Engineer: The target is 4a-hydroxytetrahydrobiopterin dehydratase from Actinocrinis sp.: MAERAPLDHRTVEHLLGSLEGWTREGDTIRRVYQADDFPGAIHLVNVVAVLAEQARHHPDIDIRWRTLTFTLSTHDAGDKVTMADIRLAEQINDAISTQPAAR

The starting binder is an antibody Fv: VH: QVQLQQSGPELVKPGVSVKISCKASGYTSKLSRIYWVKQRPGQGLEWIGWINAHLGTLKYNEKFKGKATLTADTSSSTASMQLSSLTSEDSAVYFCAREYKQNMAYWGQGTSVTVSS VL: DIVLTQSPASLAVSLGQRATISCRASESDSYIFFVVINWYQQKPGQPPKLLIYRDIILASGIPARFSGSGSRTDFTLTINPVEADDVATYYCQQYSYGRITFGSGTKLEIK

Here is the predicted structure of the unmutated complex.
Amino acid sequence: MAERAPLDHRTVEHLLGSLEGWTREGDTIRRVYQADDFPGAIHLVNVVAVLAEQARHHPDIDIRWRTLTFTLSTHDAGDKVTMADIRLAEQINDAISTQPAAR
Amino acid sequence: QVQLQQSGPELVKPGVSVKISCKASGYTSKLSRIYWVKQRPGQGLEWIGWINAHLGTLKYNEKFKGKATLTADTSSSTASMQLSSLTSEDSAVYFCAREYKQNMAYWGQGTSVTVSS
Amino acid sequence: DIVLTQSPASLAVSLGQRATISCRASESDSYIFFVVINWYQQKPGQPPKLLIYRDIILASGIPARFSGSGSRTDFTLTINPVEADDVATYYCQQYSYGRITFGSGTKLEIK
């Protein structure tokens, strides 16, 4: 089981220093990513779905054309950020970084 | 400029353990994983694993689980790899490398480990 | 796991000519997972040196005669023109969702 103890905001901000593109939004962490096109955005969503199922921890995903917003918090930790959210954010960044370079 | 300095060569007997260190210097505020890579004499490169001390995360190549143990100390900017139960298959040069944009842009000089009877 | 197959294993090229090195990633179960290819140069007794990352991006300080191309499973490093200082072994390396694999290497020599 991923660790689900709530983190205070100061700890979250410190950890975000190693999570490119992620910001704290209240009791969540959030990353916005714009893909090159809509099929690329949907492809990334499918990859993240596999990663989330393997982690047994899931983001909220907002899809607006080719712009994705990933939002993470831990429901059974009072909707606060936990290490489960931090680890999945790192995996989502790995997925983003494995997208082909824009031409 | 980032520099990685590795510990010196090791000549050891089979069955013991060895610990290789990798000390980072220079500016490194934003990242990053330290990767460990094995290279047997005259052969190619093989990924062992990586550690991110800032996040407390790590990942191993399955081939090296049980063989390699990665640790890091952010206060000394030092990553370490312990190799256990050494055999002749473990004789190699071991590199540490620091991540930049999902690549290994900054490499240590390598640590030679020789396991002999 | 993804397997990287480099070809050729060795290559002899005249000075001033073009060298082309291929790297193919296996198709495993990764039809939805991309790979990103980095390229390294290694001379004897030295650590590898990064040449190209994310398939096509030239690393800092690397001459423009090095270029990367390809996509999906088939990737190429091109050296044009080849110079004497390019005698080395070249490795492709995939990055895929936190996992790393290296190709078997290609030795480049001047003929």
């Amino acid at each position: 089981m991923a660790e689900r103890a709530p983190l205070d905001h100061r700890t979250v901000e410190h950890l975000l220093g190693s999570l490119e593109g992620w910001t704290r939004e209240g009791d969540t962490i959030r990353r916005v990513y714009q893909a090159d096109d809509f099929p690329g955005a949907i492809h990334l969503v499918n990859v993240v779905a596999v990663l989330a199922e393997q982690a047994r921890h899931h983001p909220d995903i907002d899809i607006r054309w080719r712009t994705l917003t990933f939002t993470l918090s831990t429901h059974d930790a009072g909707d606060k950020v936990t290490m489960a959210d931090i680890r999945l954010a790192e995996q989502i960044n790995d997925a983003i970084s494995t997208q082909p370079a824009a031409r | 400029q980032v520099q990685l300095q590795q510990s010196g060569p090791e000549l050891v007997k089979p069955g013991v353990s060895v610990k290789i260190s990798c000390k980072a210097s220079g500016y490194t505020s934003k990242l990053s994983r330290i990767y460990w890579v094995k290279q047997r004499p005259g052969q190619g490169l093989e990924w062992i694993g990586w550690i991110n001390a800032h996040l407390g995360t790590l990942k191993y190549n399955e081939k090296f689980k049980g063989k390699a143990t990665l640790t890091a100390d952010t206060s000394s900017s030092t990553a370490s790899m312990q190799l256990s139960s050494l055999t002749s298959e473990d004789s190699a040069v071991y590199f540490c490398a620091r991540e930049y944009k999902q690549n290994m842009a900054y490499w240590g000089q390598g640590t030679s480990v020789t396991v002999s009877s | 796991d993804i397997v990287l197959t480099q070809s050729p294993a060795s290559l002899a090229v005249s000075l001033g000519q073009r060298a082309t090195i291929s790297c193919r990633a296996s198709e495993s179960d990764s039809y939805i997972f991309f790979v990103v290819i980095n390229w390294y140069q290694q001379k004897p007794g030295q650590p590898p040196k990064l040449l190209i990352y994310r398939d096509i991006i030239l690393a800092s300080g690397i001459p423009a005669r090095f270029s990367g191309s390809g996509s999906r499973t088939d990737f190429t490093l091109t050296i044009n023109p080849v110079e004497a200082d390019d005698v080395a072994t070249y490795y492709c390396q995939q990055y895929s969702y936190g996992r790393i694999t290296f190709g078997s290497g290609t030795k480049l020599e001047i003929k």

How does it sit?

Analyst: All structures and binding changes here are computed, not measured. H: and L: mark the antibody's heavy and light chains, each numbered sequentially; unprefixed residues are the target's.

H:R33 forms salt bridges with E90 and D94 on a target helix. H:W50 and H:T57 also meet E90, the threonine through a hydrogen bond. H:H54 rests against H14 and S18, and H:L55 against L15, S18, L19 and E90. The light chain covers H43, V47 and V50 on another helix, along with the stretch from D94 into the tail.

Engineer: With that as the baseline, what about R to A at position H:33 and G to S at L:98?

Analyst: Predicted binding is far weaker, and the mutant has no reliable pose. Alanine cannot form the arginine's salt bridges, a likely cause, though the replacement of L:G98, which grazes D94, could contribute.

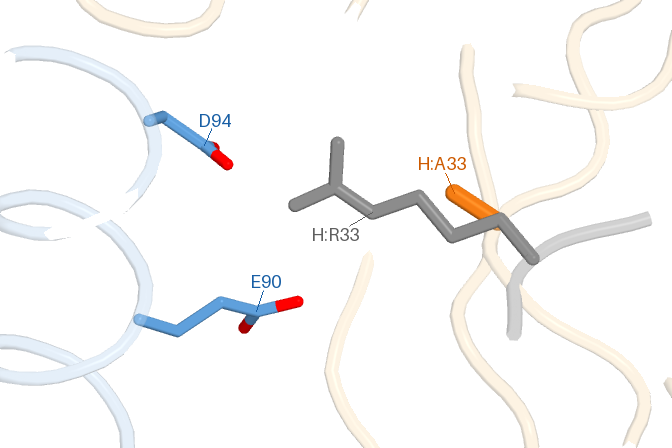
R to A at H:33 near E90 and D94, with the old side chain gray, the new one orange and target residues blue. Each close-up shows one of several predicted models, with close polar atoms joined by dashes; the text goes by what most predictions agree on, which may be fewer bonds.

Engineer: And R to S at position H:33, with S to F at L:96?

Analyst: Predicted affinity decreases sharply. Neither new residue holds a contact, so the salt bridges disappear. L:I32 also loses its hydrogen bond to H43, and L:F33 leaves V47 and V50.

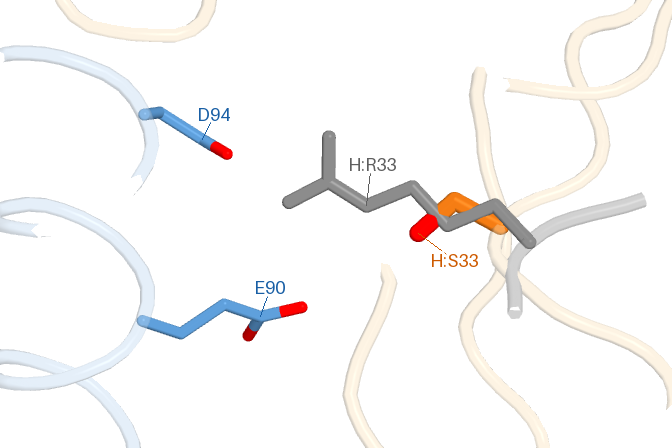
R to S at H:33, beside E90 and D94.

Engineer: Take L to E at position H:55, F to L at L:34 and I to L at L:57.

Analyst: This is expected to be a much weaker binder, and its placement is uncertain. Glutamate would put a negative charge against hydrophobic L15 and L19 and acidic E90. That seems unfavorable, but the light-chain replacements also alter residues that touch the tail.

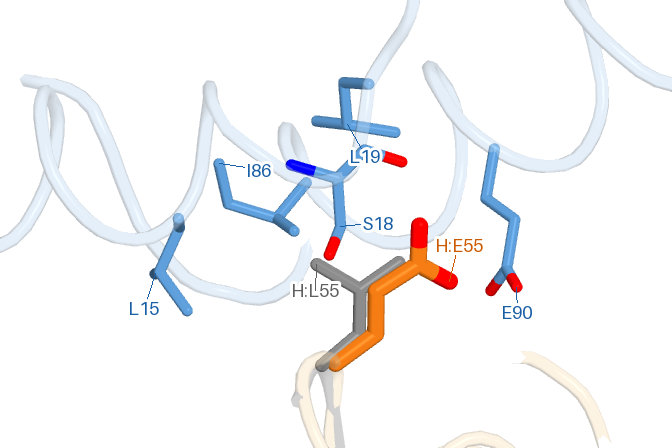
L to E at H:55, laid onto the baseline pose near L15, L19 and E90.

Engineer: What of N to Y at position H:52, L to F at H:55 and I to L at L:32?

Analyst: They are expected to hurt. H:Y52 lies against E90, H:F55 trades L15 for I86, and L:L32 adds N46 and V47. However, H:T57 loses its hold on E90, perhaps crowded out by the new rings.

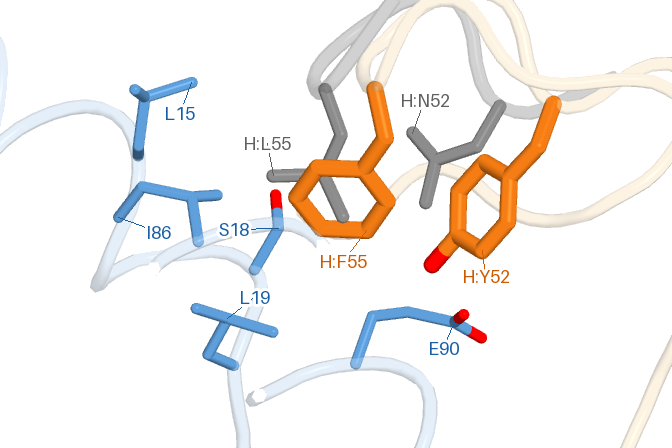
L to F at H:55 and N to Y at H:52, with L15, I86 and E90.

Engineer: How about H to K at position H:54, Y to E at L:31 and S to W at L:96?

Analyst: Predicted binding is about the same, so the baseline stays. Lysine only brushes L15 and S18, and neither new light-chain residue engages the target. The histidine's hydrogen bond to the H14 backbone may therefore be dispensable.

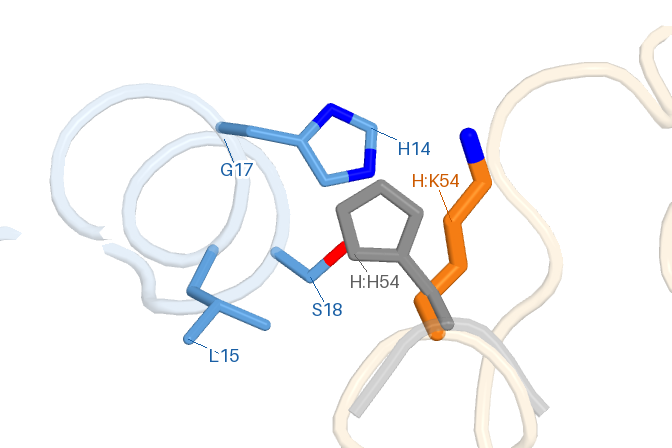
H to K at H:54, near H14, L15 and S18.

Engineer: Consider N to E at position H:52 and Y to I at L:97.

Analyst: Predicted affinity decreases greatly, with no dependable pose. In the baseline, L:Y97 touches V47, A95 and T98, which the shorter isoleucine may not span. Glutamate at H:52 might also repel nearby E90.

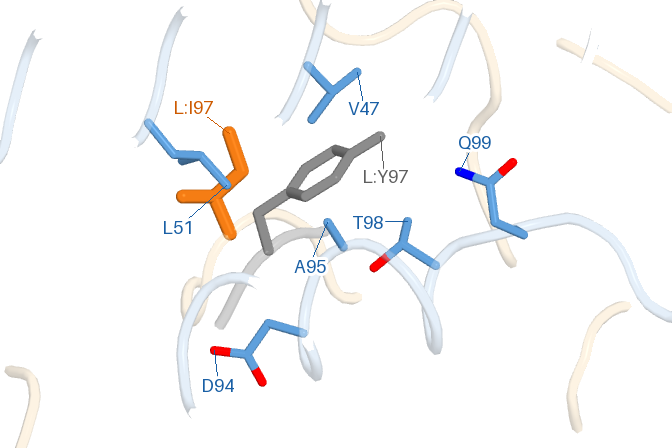
Y to I at L:97, overlaid on the baseline pose with V47, A95 and T98.

Engineer: What about R to N at position H:33 and Y to L at L:97?

Analyst: That pair is expected to hurt badly. No trustworthy pose emerges, and losing the charge facing E90 and D94 cannot be separated from losing the tyrosine ring.

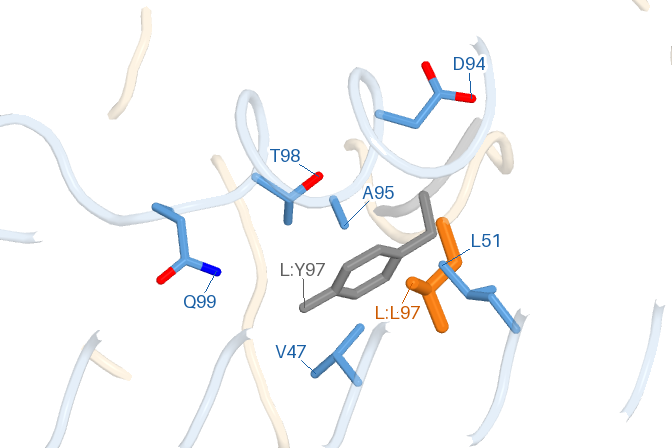
Y to L at L:97, placed on the baseline pose near V47, A95 and T98.

Engineer: And H to V at position H:54, with T to G at H:57?

Analyst: Predicted binding is weaker. Valine sits against L15 and S18, while glycine gives up the threonine's contact with R87 and its hydrogen bond to E90. Since H:54 seems to tolerate lysine, the missing threonine is the likelier cause.

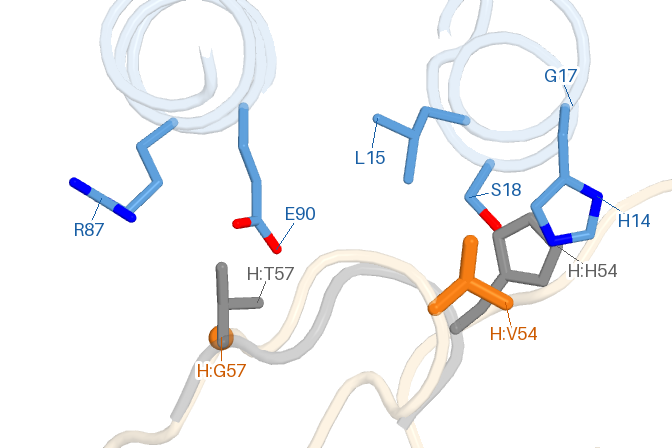
H to V at H:54 and T to G at H:57, with L15, S18, R87 and E90.

Engineer: Take L to P at position H:55, Y to F at L:95 and G to T at L:98.

Analyst: A far weaker binder is expected, with no clear placement. Proline could distort the loop facing L15 and L19, and phenylalanine lacks the hydroxyl that lets L:Y95 bond to D94. Neither effect is isolated.

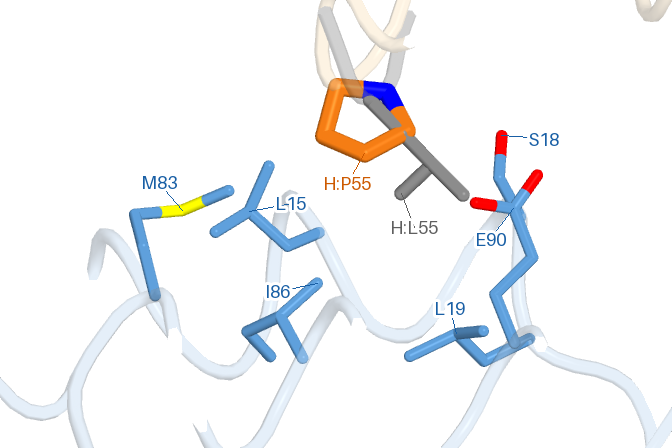
L to P at H:55, superimposed on the baseline pose by L15, S18 and L19.

Engineer: What about I to L at position L:32 and Y to K at L:95?

Analyst: Predicted affinity increases, and this becomes the baseline. L:L32 keeps the backbone hydrogen bond to H43 and reaches N46. L:K95 loses the bond to D94 and only skims S97 and T98, while H:Q102 switches its hydrogen bond from S97 to E20. Positive charge may suit this acidic helix, although the lysine shows no salt bridge.

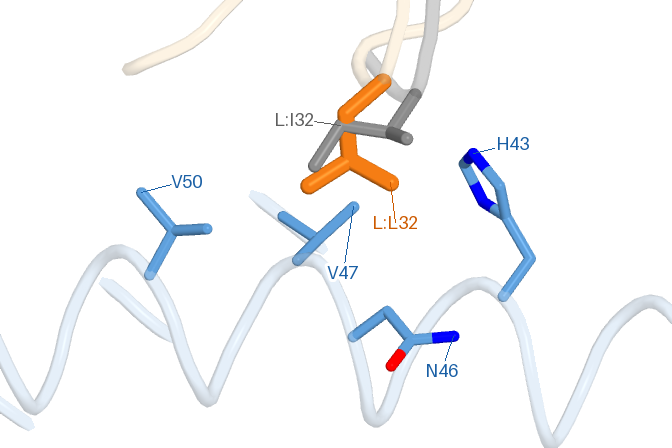
I to L at L:32, among H43, N46, V47 and V50.

Engineer: How do T to R at position H:57, F to I at L:33 and D to I at L:55 fare?

Analyst: Together they are expected to hurt. H:R57 gains a salt bridge to E90 but approaches the positive R87. The light chain loses both the L:F33 contact with V47 and the L:D55 salt bridge to R103, plausibly outweighing that gain.

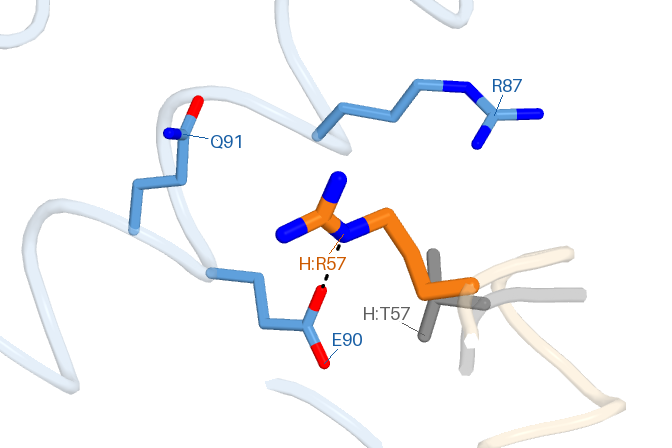
T to R at H:57, beside R87 and E90.

Engineer: And H to I at position H:54, with V to T at L:36?

Analyst: Predicted binding is stronger, so both carry forward. Isoleucine keeps contact with H14, L15 and S18 without the histidine's hydrogen bond, and may suit the nonpolar L15. L:T36 keeps T98 but drops Q99 and P100, while L:F33 regains V50. These contacts do not clearly explain the gain.

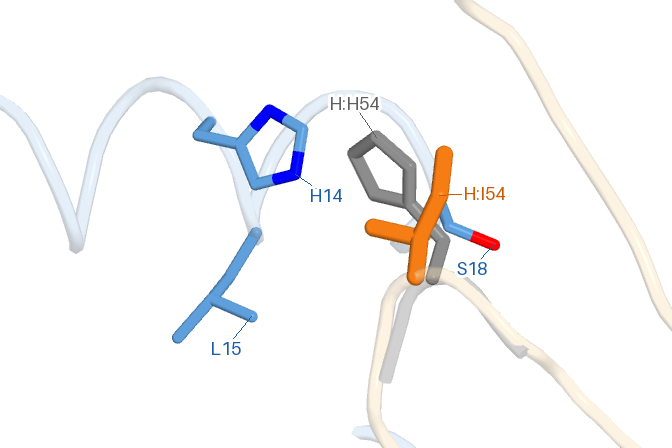
H to I at H:54, with H14, L15 and S18.

Engineer: Consider E to S at position H:99, F to I at L:34 and I to R at L:56.

Analyst: They are expected to help, and join the baseline. L:I34 retains H43 and P100, and L:R56 retains A101 and R103 despite the like charge. New hydrogen bonds link H:Q102 to D94 and L:T36 to the T98 backbone. H:99 has no steady contact before or after, but removing its charge might ease the approach to D94.

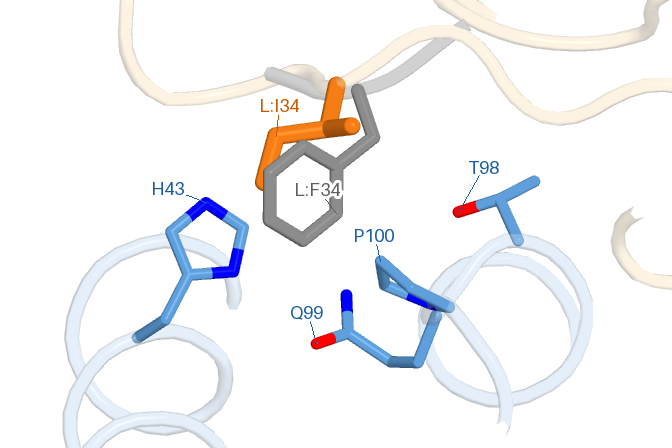
F to I at L:34, near H43, Q99 and P100.

Engineer: What of G to W at position H:56 and T to D at H:57?

Analyst: Predicted affinity decreases. H:W56 adds a backbone hydrogen bond to R87, but aspartate loses the threonine's bond to E90, which probably repels it. H:W50 also leaves E90, and H:L55 exchanges L19 for I86.

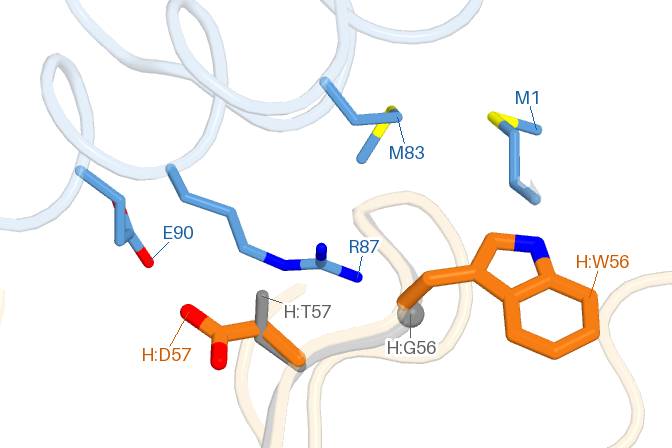
T to D at H:57 and G to W at H:56, by M83, R87 and E90.

Engineer: How about R to K at position H:33, I to V at H:54 and G to S at H:56?

Analyst: This mutant is expected to be a weaker binder. Valine keeps L15 and S18, serine makes no lasting contact, and H:Q102 loses its bond to D94. Lysine pairs with D94 alone, suggesting that arginine's broad charged group is better at spanning both acids.

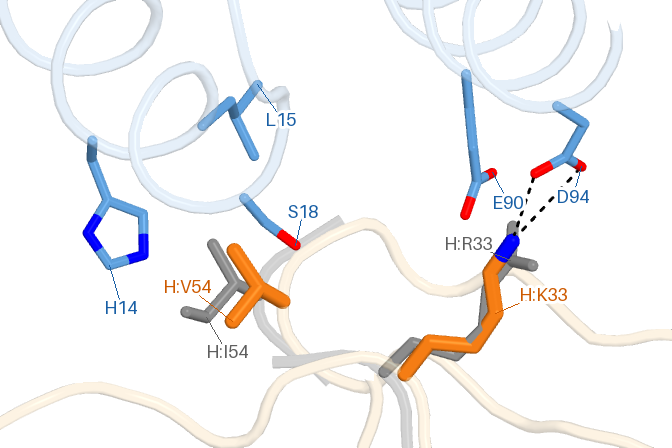
I to V at H:54 and R to K at H:33, with L15, S18, E90 and D94.

Engineer: And N to G at position H:52, with R to S at L:56?

Analyst: Predicted binding is much weaker. Glycine removes the hydrogen bond that H:N52 makes to S18 in this baseline. The short serine loses R103 and hardly reaches A101. Either loss could matter.

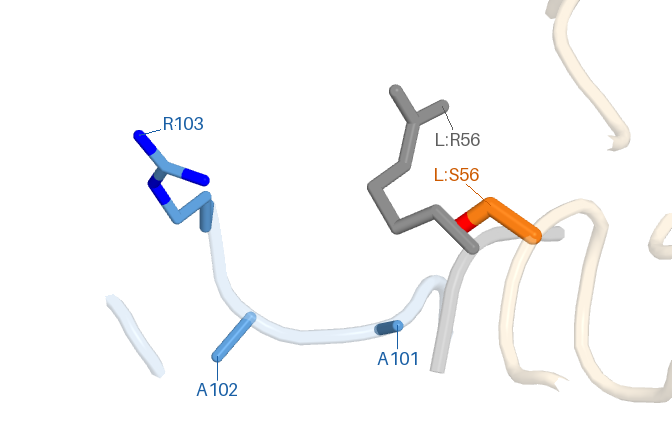
R to S at L:56, beside A101, A102 and R103.

Engineer: Which design comes out best overall?

Analyst: The current baseline, whose predicted binding is far stronger than the start's. It carries H:I54, H:S99, L:L32, L:I34, L:T36, L:R56 and L:K95, and its modelled interface is confident: VH: QVQLQQSGPELVKPGVSVKISCKASGYTSKLSRIYWVKQRPGQGLEWIGWINAILGTLKYNEKFKGKATLTADTSSSTASMQLSSLTSEDSAVYFCARSYKQNMAYWGQGTSVTVSS VL: DIVLTQSPASLAVSLGQRATISCRASESDSYLFIVTINWYQQKPGQPPKLLIYRDRILASGIPARFSGSGSRTDFTLTINPVEADDVATYYCQQKSYGRITFGSGTKLEIK

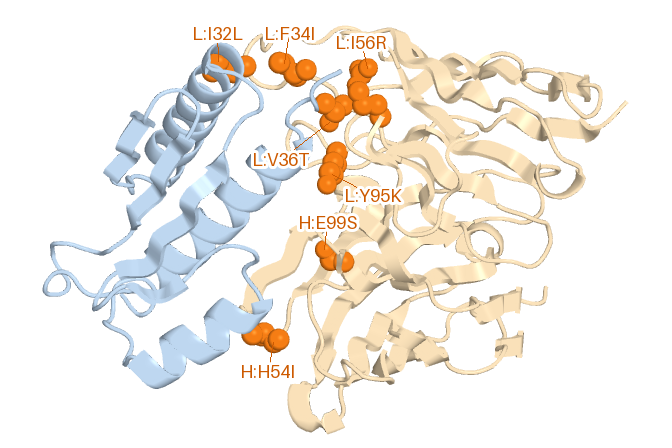
The final complex, with the target pale blue, the binder pale orange and the replaced side chains as orange spheres.

Engineer: What does this target want from a binder?

Analyst: The replacements come in groups, so individual preferences are inferences. The predictions favor arginine at H:33 spanning E90 and D94, supported by threonine at H:57, tryptophan at H:50 and glutamine at H:102. Around L15, S18 and L19, they favor aliphatic side chains, isoleucine at H:54 and leucine at H:55, with asparagine at H:52 bonding to S18.

On the light chain, they favor hydrophobic residues at L:32 to L:34 along the H43 helix, threonine at L:36 and lysine at L:95 for hydrogen bonds near S97 and T98, and long side chains at L:54 and L:56 to reach the tail.

They argue against acids near E90, against proline or bulky rings added across H:52 to H:56, and against shrinking H:N52, H:T57 or L:R56. Replacing L:Y97 with an aliphatic residue also looks risky, and every mutant lacking H:R33 has weaker predicted binding, even with lysine in its place.